# Minibinder substitutions against mouse C1q subunit B

The target was the C1q domain of mouse complement C1q subcomponent subunit B.

Target sequence: GATQKVAFSALRTINSPLRPNQVIRFEKVITNANENYEPRNGKFTCKVPGLYYFTYHASSRGNLCVNLVRGRDRDSMQKVVTFCDYAQNTFQVTTGGVVLKLEQEEVVHLQATDKNSLLGIEGANSIFTGFLLFPDMDA

Starting binder sequence: NRLIRRIRLVIRAIKKVRRYLELLRNGQAEAATPDLFAIFAALDGADPDDAYDDDDDAEPYTEEQLQNYLQDLIEELQQLRRQLQ

This is the structural model for those sequences.
Amino acid sequence: GATQKVAFSALRTINSPLRPNQVIRFEKVITNANENYEPRNGKFTCKVPGLYYFTYHASSRGNLCVNLVRGRDRDSMQKVVTFCDYAQNTFQVTTGGVVLKLEQEEVVHLQATDKNSLLGIEGANSIFTGFLLFPDMDA
Amino acid sequence: NRLIRRIRLVIRAIKKVRRYLELLRNGQAEAATPDLFAIFAALDGADPDDAYDDDDDAEPYTEEQLQNYLQDLIEELQQLRRQLQ
């Protein structure tokens, strides 16, 4: 089959606070090839099975722990990794990343925790990025 | 006038966050949650219909989060008022 171009990068410029366990929405799309990322809810849905890279860079002036979660539906979502950084009145950029083997229709998103001090627009960008490294081979 | 509309919006938001905090301390905040989501959506320039897309797994805001956001709103209001001078 044809090579699939699956890649997204989206910014979060929302300044209102996140609730614990909330899906972190990155609403301002820079790239959304093949449109597998939905900016209205912050979720990536796998259409081409394979190995994917996901990363985020988050601007914070406080404590921030972010979960990267995956699953097929809400009852099967699981936390893959948790990334934490702790700061006190210090601007910082925190980052995390992981390679995941995804099956068709698996969903990936970032999830807020009770440490969710995430900055908005004022001189700080937060970004969520994912792309296909290697599709599974056709049978 | 966009500046004046923003000032009015921020003032309304401050009042709603203060009311929510008072209700939270009394254990009565649940009924006011939709109003809080709506004013946050307005502050962010988002569609109000999208503001009611509740995440079932999300927990309520903490008092500390809302107190910090209230301070941010007060600082924005001060900045906006300086722009009128």

All structures and outcomes here were computed rather than measured, so every effect on binding is a prediction.

## Step 1: Phenylalanine 37 to glutamate

With this substitution, predicted affinity improved over the starting design. In the binder's second helix, Phe37 had rested against target Arg19. Glu37 formed a salt bridge with it instead, suggesting that this arginine preferred a negative charge to an aromatic ring. Binder Thr33 also met Arg19, and binder Asp54 paired with target Lys43, though some loop contacts lapsed. This variant became the current lead.

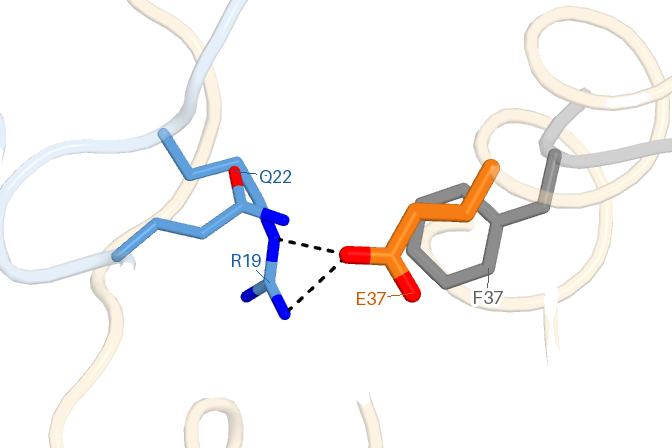
Phenylalanine 37 to glutamate, with the old side chain gray, the new one orange, and target Arg19 and Gln22 blue. Each close-up shows one of several predicted models, with close polar atoms joined by dashes; some don't hold up in repeat predictions, and the text doesn't count them.

## Step 2: Threonine 33 to alanine, glutamate 59 to serine, aspartate 72 to glutamine, arginine 81 to isoleucine

This variant lost predicted affinity against the current lead and was set aside. The smaller Ala33 gave up the contact with target Arg19, a possible cause, while Ser59 preserved the binder loop's backbone hydrogen bond to target Pro20. In the third helix, neither Gln72 nor Ile81 engaged the target consistently.

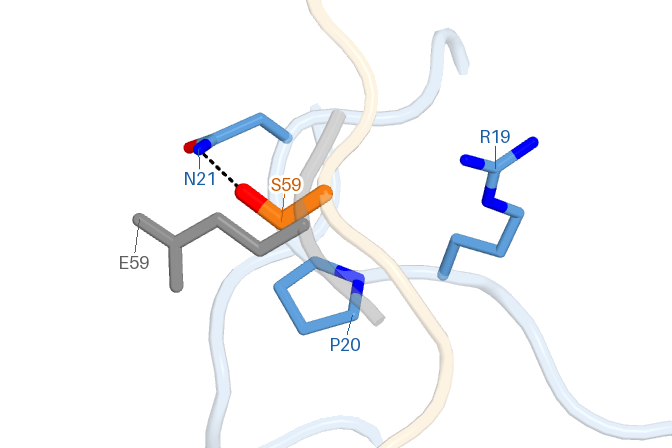
Glutamate 59 to serine, beside target Arg19, Pro20 and Asn21.

## Step 3: Aspartate 44 to asparagine

In terms of modelled binding, this was a slight setback, and the current lead stood. Asn44, in the binder's second helix, still lay against target Ile14 but lacked aspartate's hydrogen bond to target Ser16. The neutral amide may have been a poorer partner for that hydroxyl.

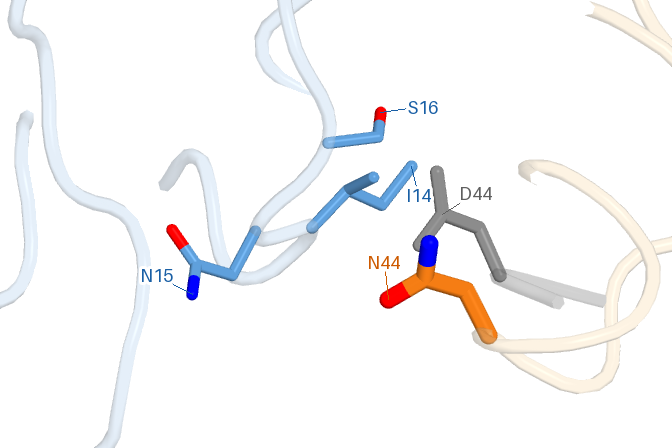
Aspartate 44 to asparagine, beside target Ile14, Asn15 and Ser16.

## Step 4: Valine 17 to isoleucine, glutamate 37 to phenylalanine, alanine 58 to aspartate, glutamine 65 to tyrosine

These substitutions made the design bind worse in the prediction and were dropped. The pose shifted, and binder Phe37 and Asp58 both lost touch with target Arg19. Binder Tyr65 leaned on target Asn116 and Ser117, without glutamine's hydrogen bonds to Asn116 and the target's Leu18 backbone. Binder position 17 stayed off the interface. Given step 1, losing the Arg19 salt bridge probably contributed.

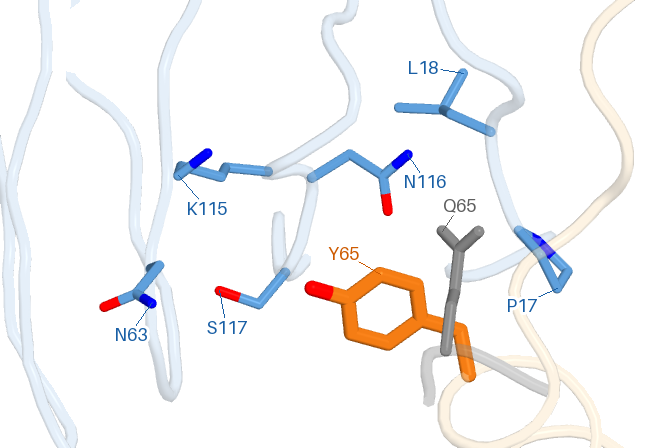
Glutamine 65 to tyrosine, with target residues including Leu18, Asn116 and Ser117.

## Step 5: Glutamate 59 to glycine

For this binder, the substitution was predicted to be about neutral, and the current lead kept Glu59. Gly59 no longer nestled against target Pro20, but retained the backbone hydrogen bond to it and added one to target Arg19. This loop position appeared to work mainly through its backbone.

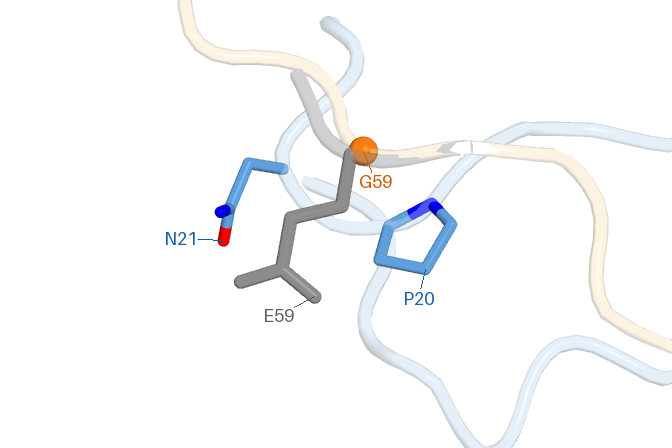
Glutamate 59 to glycine, beside target Pro20 and Asn21.

## Step 6: Threonine 33 to aspartate, glutamate 59 to serine, glutamine 65 to tyrosine, arginine 82 to glutamine

With these present, the binder's hold was expected to loosen greatly, so none was kept. In the current lead, Thr33, Glu59 and Gln65 had together touched the target from Pro17 to Pro20, while binder Arg82 had no lasting contact. The variant could not be placed reliably, so its contacts offered no explanation.

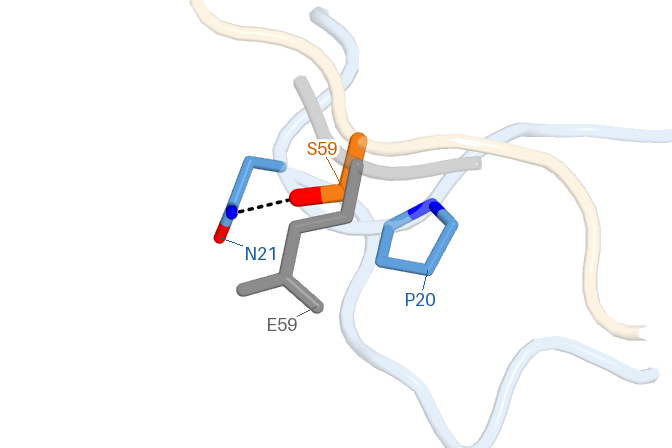
Glutamate 59 to serine, with target Pro20 and Asn21.

## Step 7: Glutamate 37 to aspartate, aspartate 44 to asparagine, tyrosine 61 to proline, glutamine 65 to serine

Predicted affinity fell far below that of the current lead, which stayed in place. No dependable pose emerged. Proline removed the binder's Tyr61 ring, which had covered target Pro17, Leu18 and Arg19, and the shorter binder Asp37 may have reached Arg19 less easily. Neither possible cause was isolated.

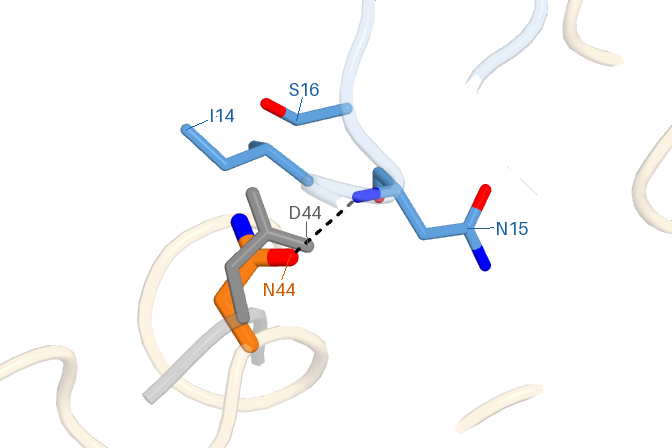
Aspartate 44 to asparagine, with target Ile14, Asn15 and Ser16.

## Step 8: Aspartate 44 to asparagine, alanine 46 to methionine, alanine 51 to isoleucine, aspartate 72 to tyrosine

This variant gained predicted affinity and became the current lead. In a shifted pose, binder loop residues Met46 and Ile51 gathered around target Ile14, which the alanines had not reached. Binder Asp72 had only grazed target Asn15, whereas Tyr72 lay against it and hydrogen-bonded to it. Binder Asn44 traded the bond to target Ser16 for one to the Asn15 backbone.

Since Asn44 alone had been slightly unfavorable, the larger side chains plausibly supplied the gain by burying more surface, despite lost salt bridges to target Lys43 and Arg74.

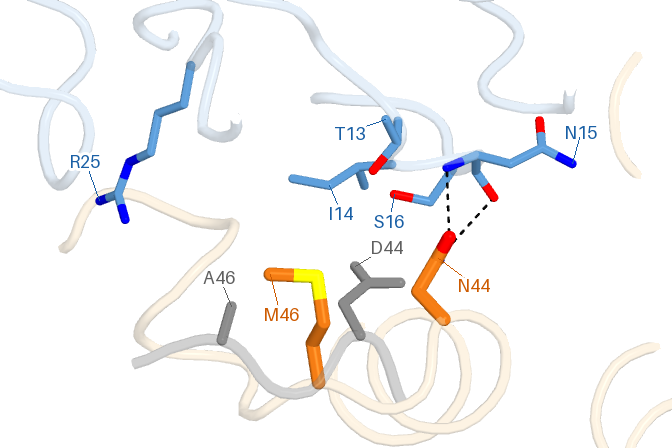
Aspartate 44 to asparagine and alanine 46 to methionine, with target Thr13 through Ser16 and Arg25.

## Step 9: Glutamate 37 to glutamine, threonine 62 to tyrosine, glutamine 65 to histidine, leucine 66 to isoleucine

In computed binding, this set was neither a clear gain nor a loss, and it was not adopted. Binder Gln37 lost the salt bridge to target Arg19, but binder Asp53 formed one, perhaps compensating. Binder Tyr62 and His65 added packing against target Pro20, and His65 maintained a hydrogen bond to target Asn116. Binder position 66 made little contact either way.

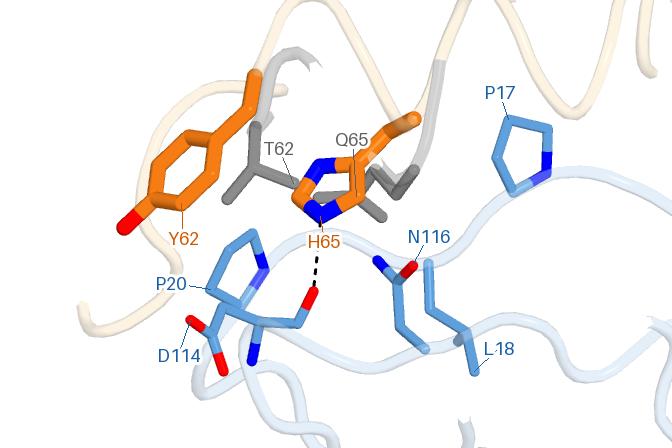
Glutamine 65 to histidine and threonine 62 to tyrosine, with target residues including Pro20, Asp114 and Asn116.

## Step 10: Aspartate 50 to glutamate, aspartate 53 to methionine, proline 60 to tyrosine, glutamate 75 to tryptophan

Together these made modelled binding worse, leaving the current lead unchanged. Binder Asp53 and Glu75 had formed salt bridges with target Arg25 and Arg61, respectively. Met53 instead touched target Asn41, and Trp75 lay against target Arg61 and Phe91. Contacts at binder positions 50 and 60 were unaltered. The new packing may not have repaid the lost charge pairing.

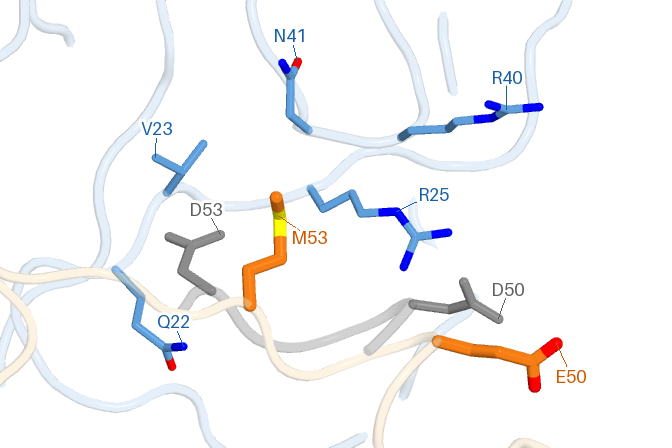
Aspartate 53 to methionine and aspartate 50 to glutamate, with target residues including Val23, Arg25 and Asn41.

## Step 11: Asparagine 44 to phenylalanine, tyrosine 61 to isoleucine, glutamate 64 to histidine, tyrosine 69 to histidine

This combination severely hindered predicted binding and was discarded. As the pose moved, binder Phe44 left target Ile14 and Asn15, and binder Ile61 held target Pro17 but not Leu18 or Arg19. Binder His64 lost glutamate's hydrogen bond to target Asn63 and salt bridge to target Lys115. Binder His69 preserved tyrosine's contacts, so the damage probably arose elsewhere.

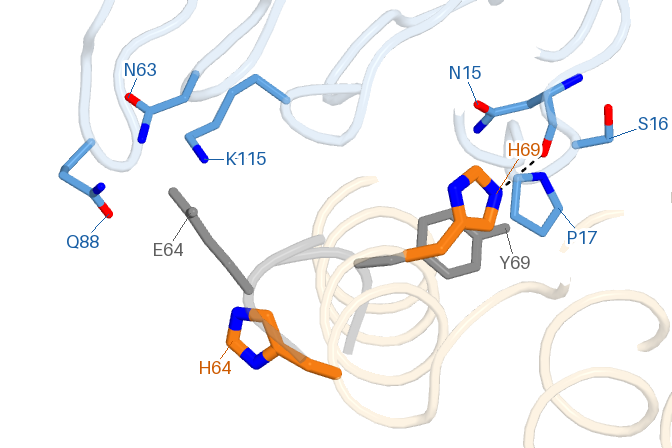
Tyrosine 69 to histidine and glutamate 64 to histidine, with target residues including Asn15, Pro17, Asn63 and Lys115.

## Step 12: Aspartate 53 to glycine, aspartate 56 to glutamate, proline 60 to leucine, glutamine 65 to serine

With these in place, the binder's hold was predicted to tighten, and the variant became the current lead. Binder Asp56 had scarcely reached target Arg74, but the longer Glu56 lay along it and formed a salt bridge. Binder Gly53 replaced the salt bridge to target Arg25 with a backbone hydrogen bond. Binder Leu60 remained peripheral, and Ser65 gave up the hydrogen bonds to target Leu18 and Asn116. Better reach to Arg74 may have helped, though no substitution was tested alone.

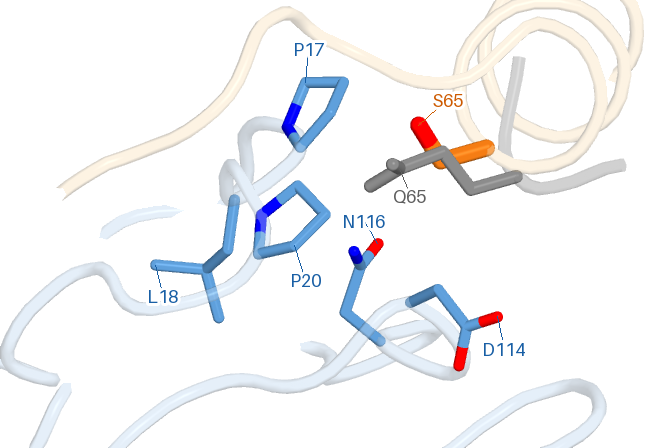
Glutamine 65 to serine, with target residues including Pro17, Leu18 and Asn116.

## Step 13: Aspartate 55 to glutamine, aspartate 57 to alanine, threonine 62 to methionine, tyrosine 69 to asparagine

Computed affinity dropped sharply against the current lead, and the set was rejected. Binder Asp55 had touched target Gln22, Asp57 had paired with target Arg74, Thr62 had met target Pro20 and Asp114, and Tyr69 had covered target Ser16 and Pro17. Removing both loop charge and an aromatic ring was plausibly costly, but the new pose was too uncertain to show why.

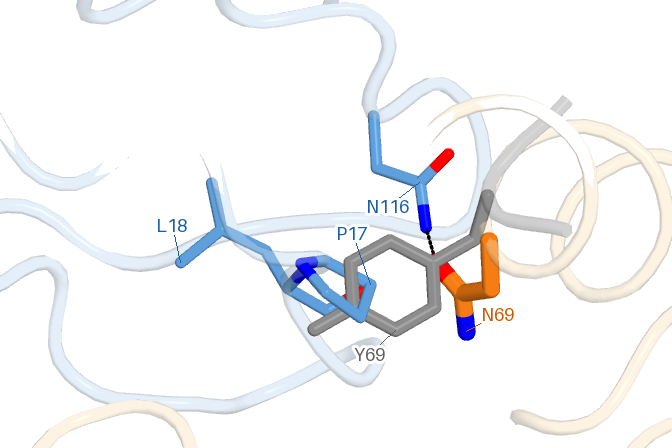
Tyrosine 69 to asparagine, with the old binder overlaid on the new pose near target Pro17, Leu18 and Asn116.

## Step 14: Tyrosine 69 to glutamine

This variant lost predicted affinity, so Tyr69 stayed. From the binder's third helix, Gln69 still touched target Pro17, but lost tyrosine's contact with target Ser16 and its hydrogen bond to the target's Asn15 backbone. A flexible amide apparently could not replace a broad ring tipped with a hydroxyl.

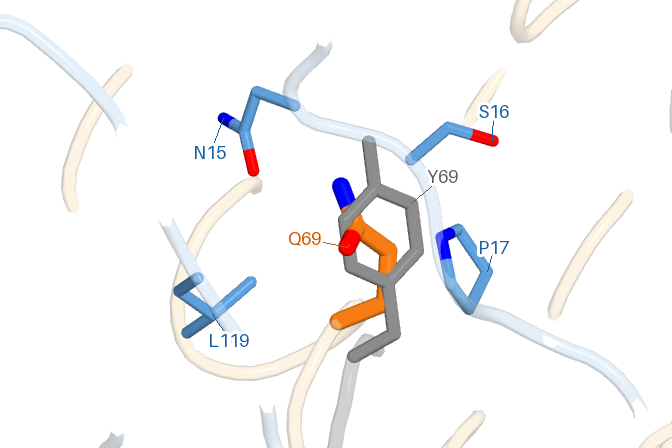
Tyrosine 69 to glutamine, beside target Asn15, Ser16, Pro17 and Leu119.

## The final design and the target's preferences

The best design was the step 12 variant, which also carried the substitutions of steps 1 and 8. Its predicted binding was far better than the starting design's, with a confidently modelled interface.

Final binder sequence: NRLIRRIRLVIRAIKKVRRYLELLRNGQAEAATPDLEAIFAALNGMDPDDIYGDDEDAELYTEESLQNYLQYLIEELQQLRRQLQ

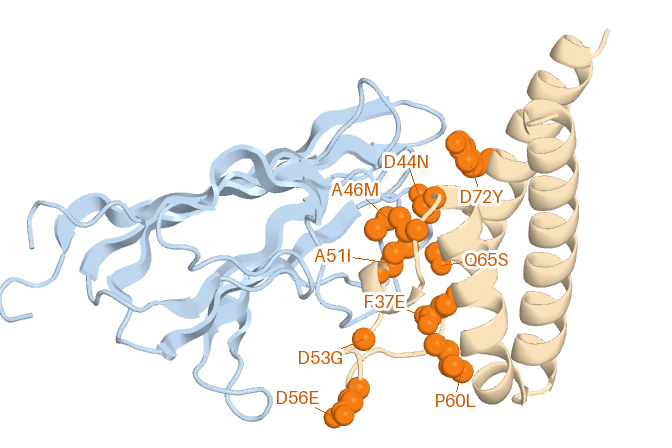
The final complex, with the target pale blue, the binder pale orange, and side chains that differ from the start as orange spheres.

The predictions favored covering the target's Ile14 to Pro20 loop with large side chains: aromatic rings at binder positions 40, 61 and 69 around target Pro17 and, as a group, Met46, Ile51 and Tyr72 alongside Asn44 at target Ile14 and Asn15. They also favored acidic residues at binder position 37 for target Arg19, 56 and 57 for target Arg74, 64 for target Lys115, and 75 for target Arg61, although only Glu37 was tested alone.

Binder positions 50 to 53 held target Arg25 through their backbone, position 59 tolerated glycine, and position 65 accepted serine or histidine in some combinations. The predictions argued against replacing Tyr69 with an amide and, less certainly, against removing the Tyr61 ring, placing tyrosine at 65, or stripping acidic partners from the target's basic residues without a compensating contact.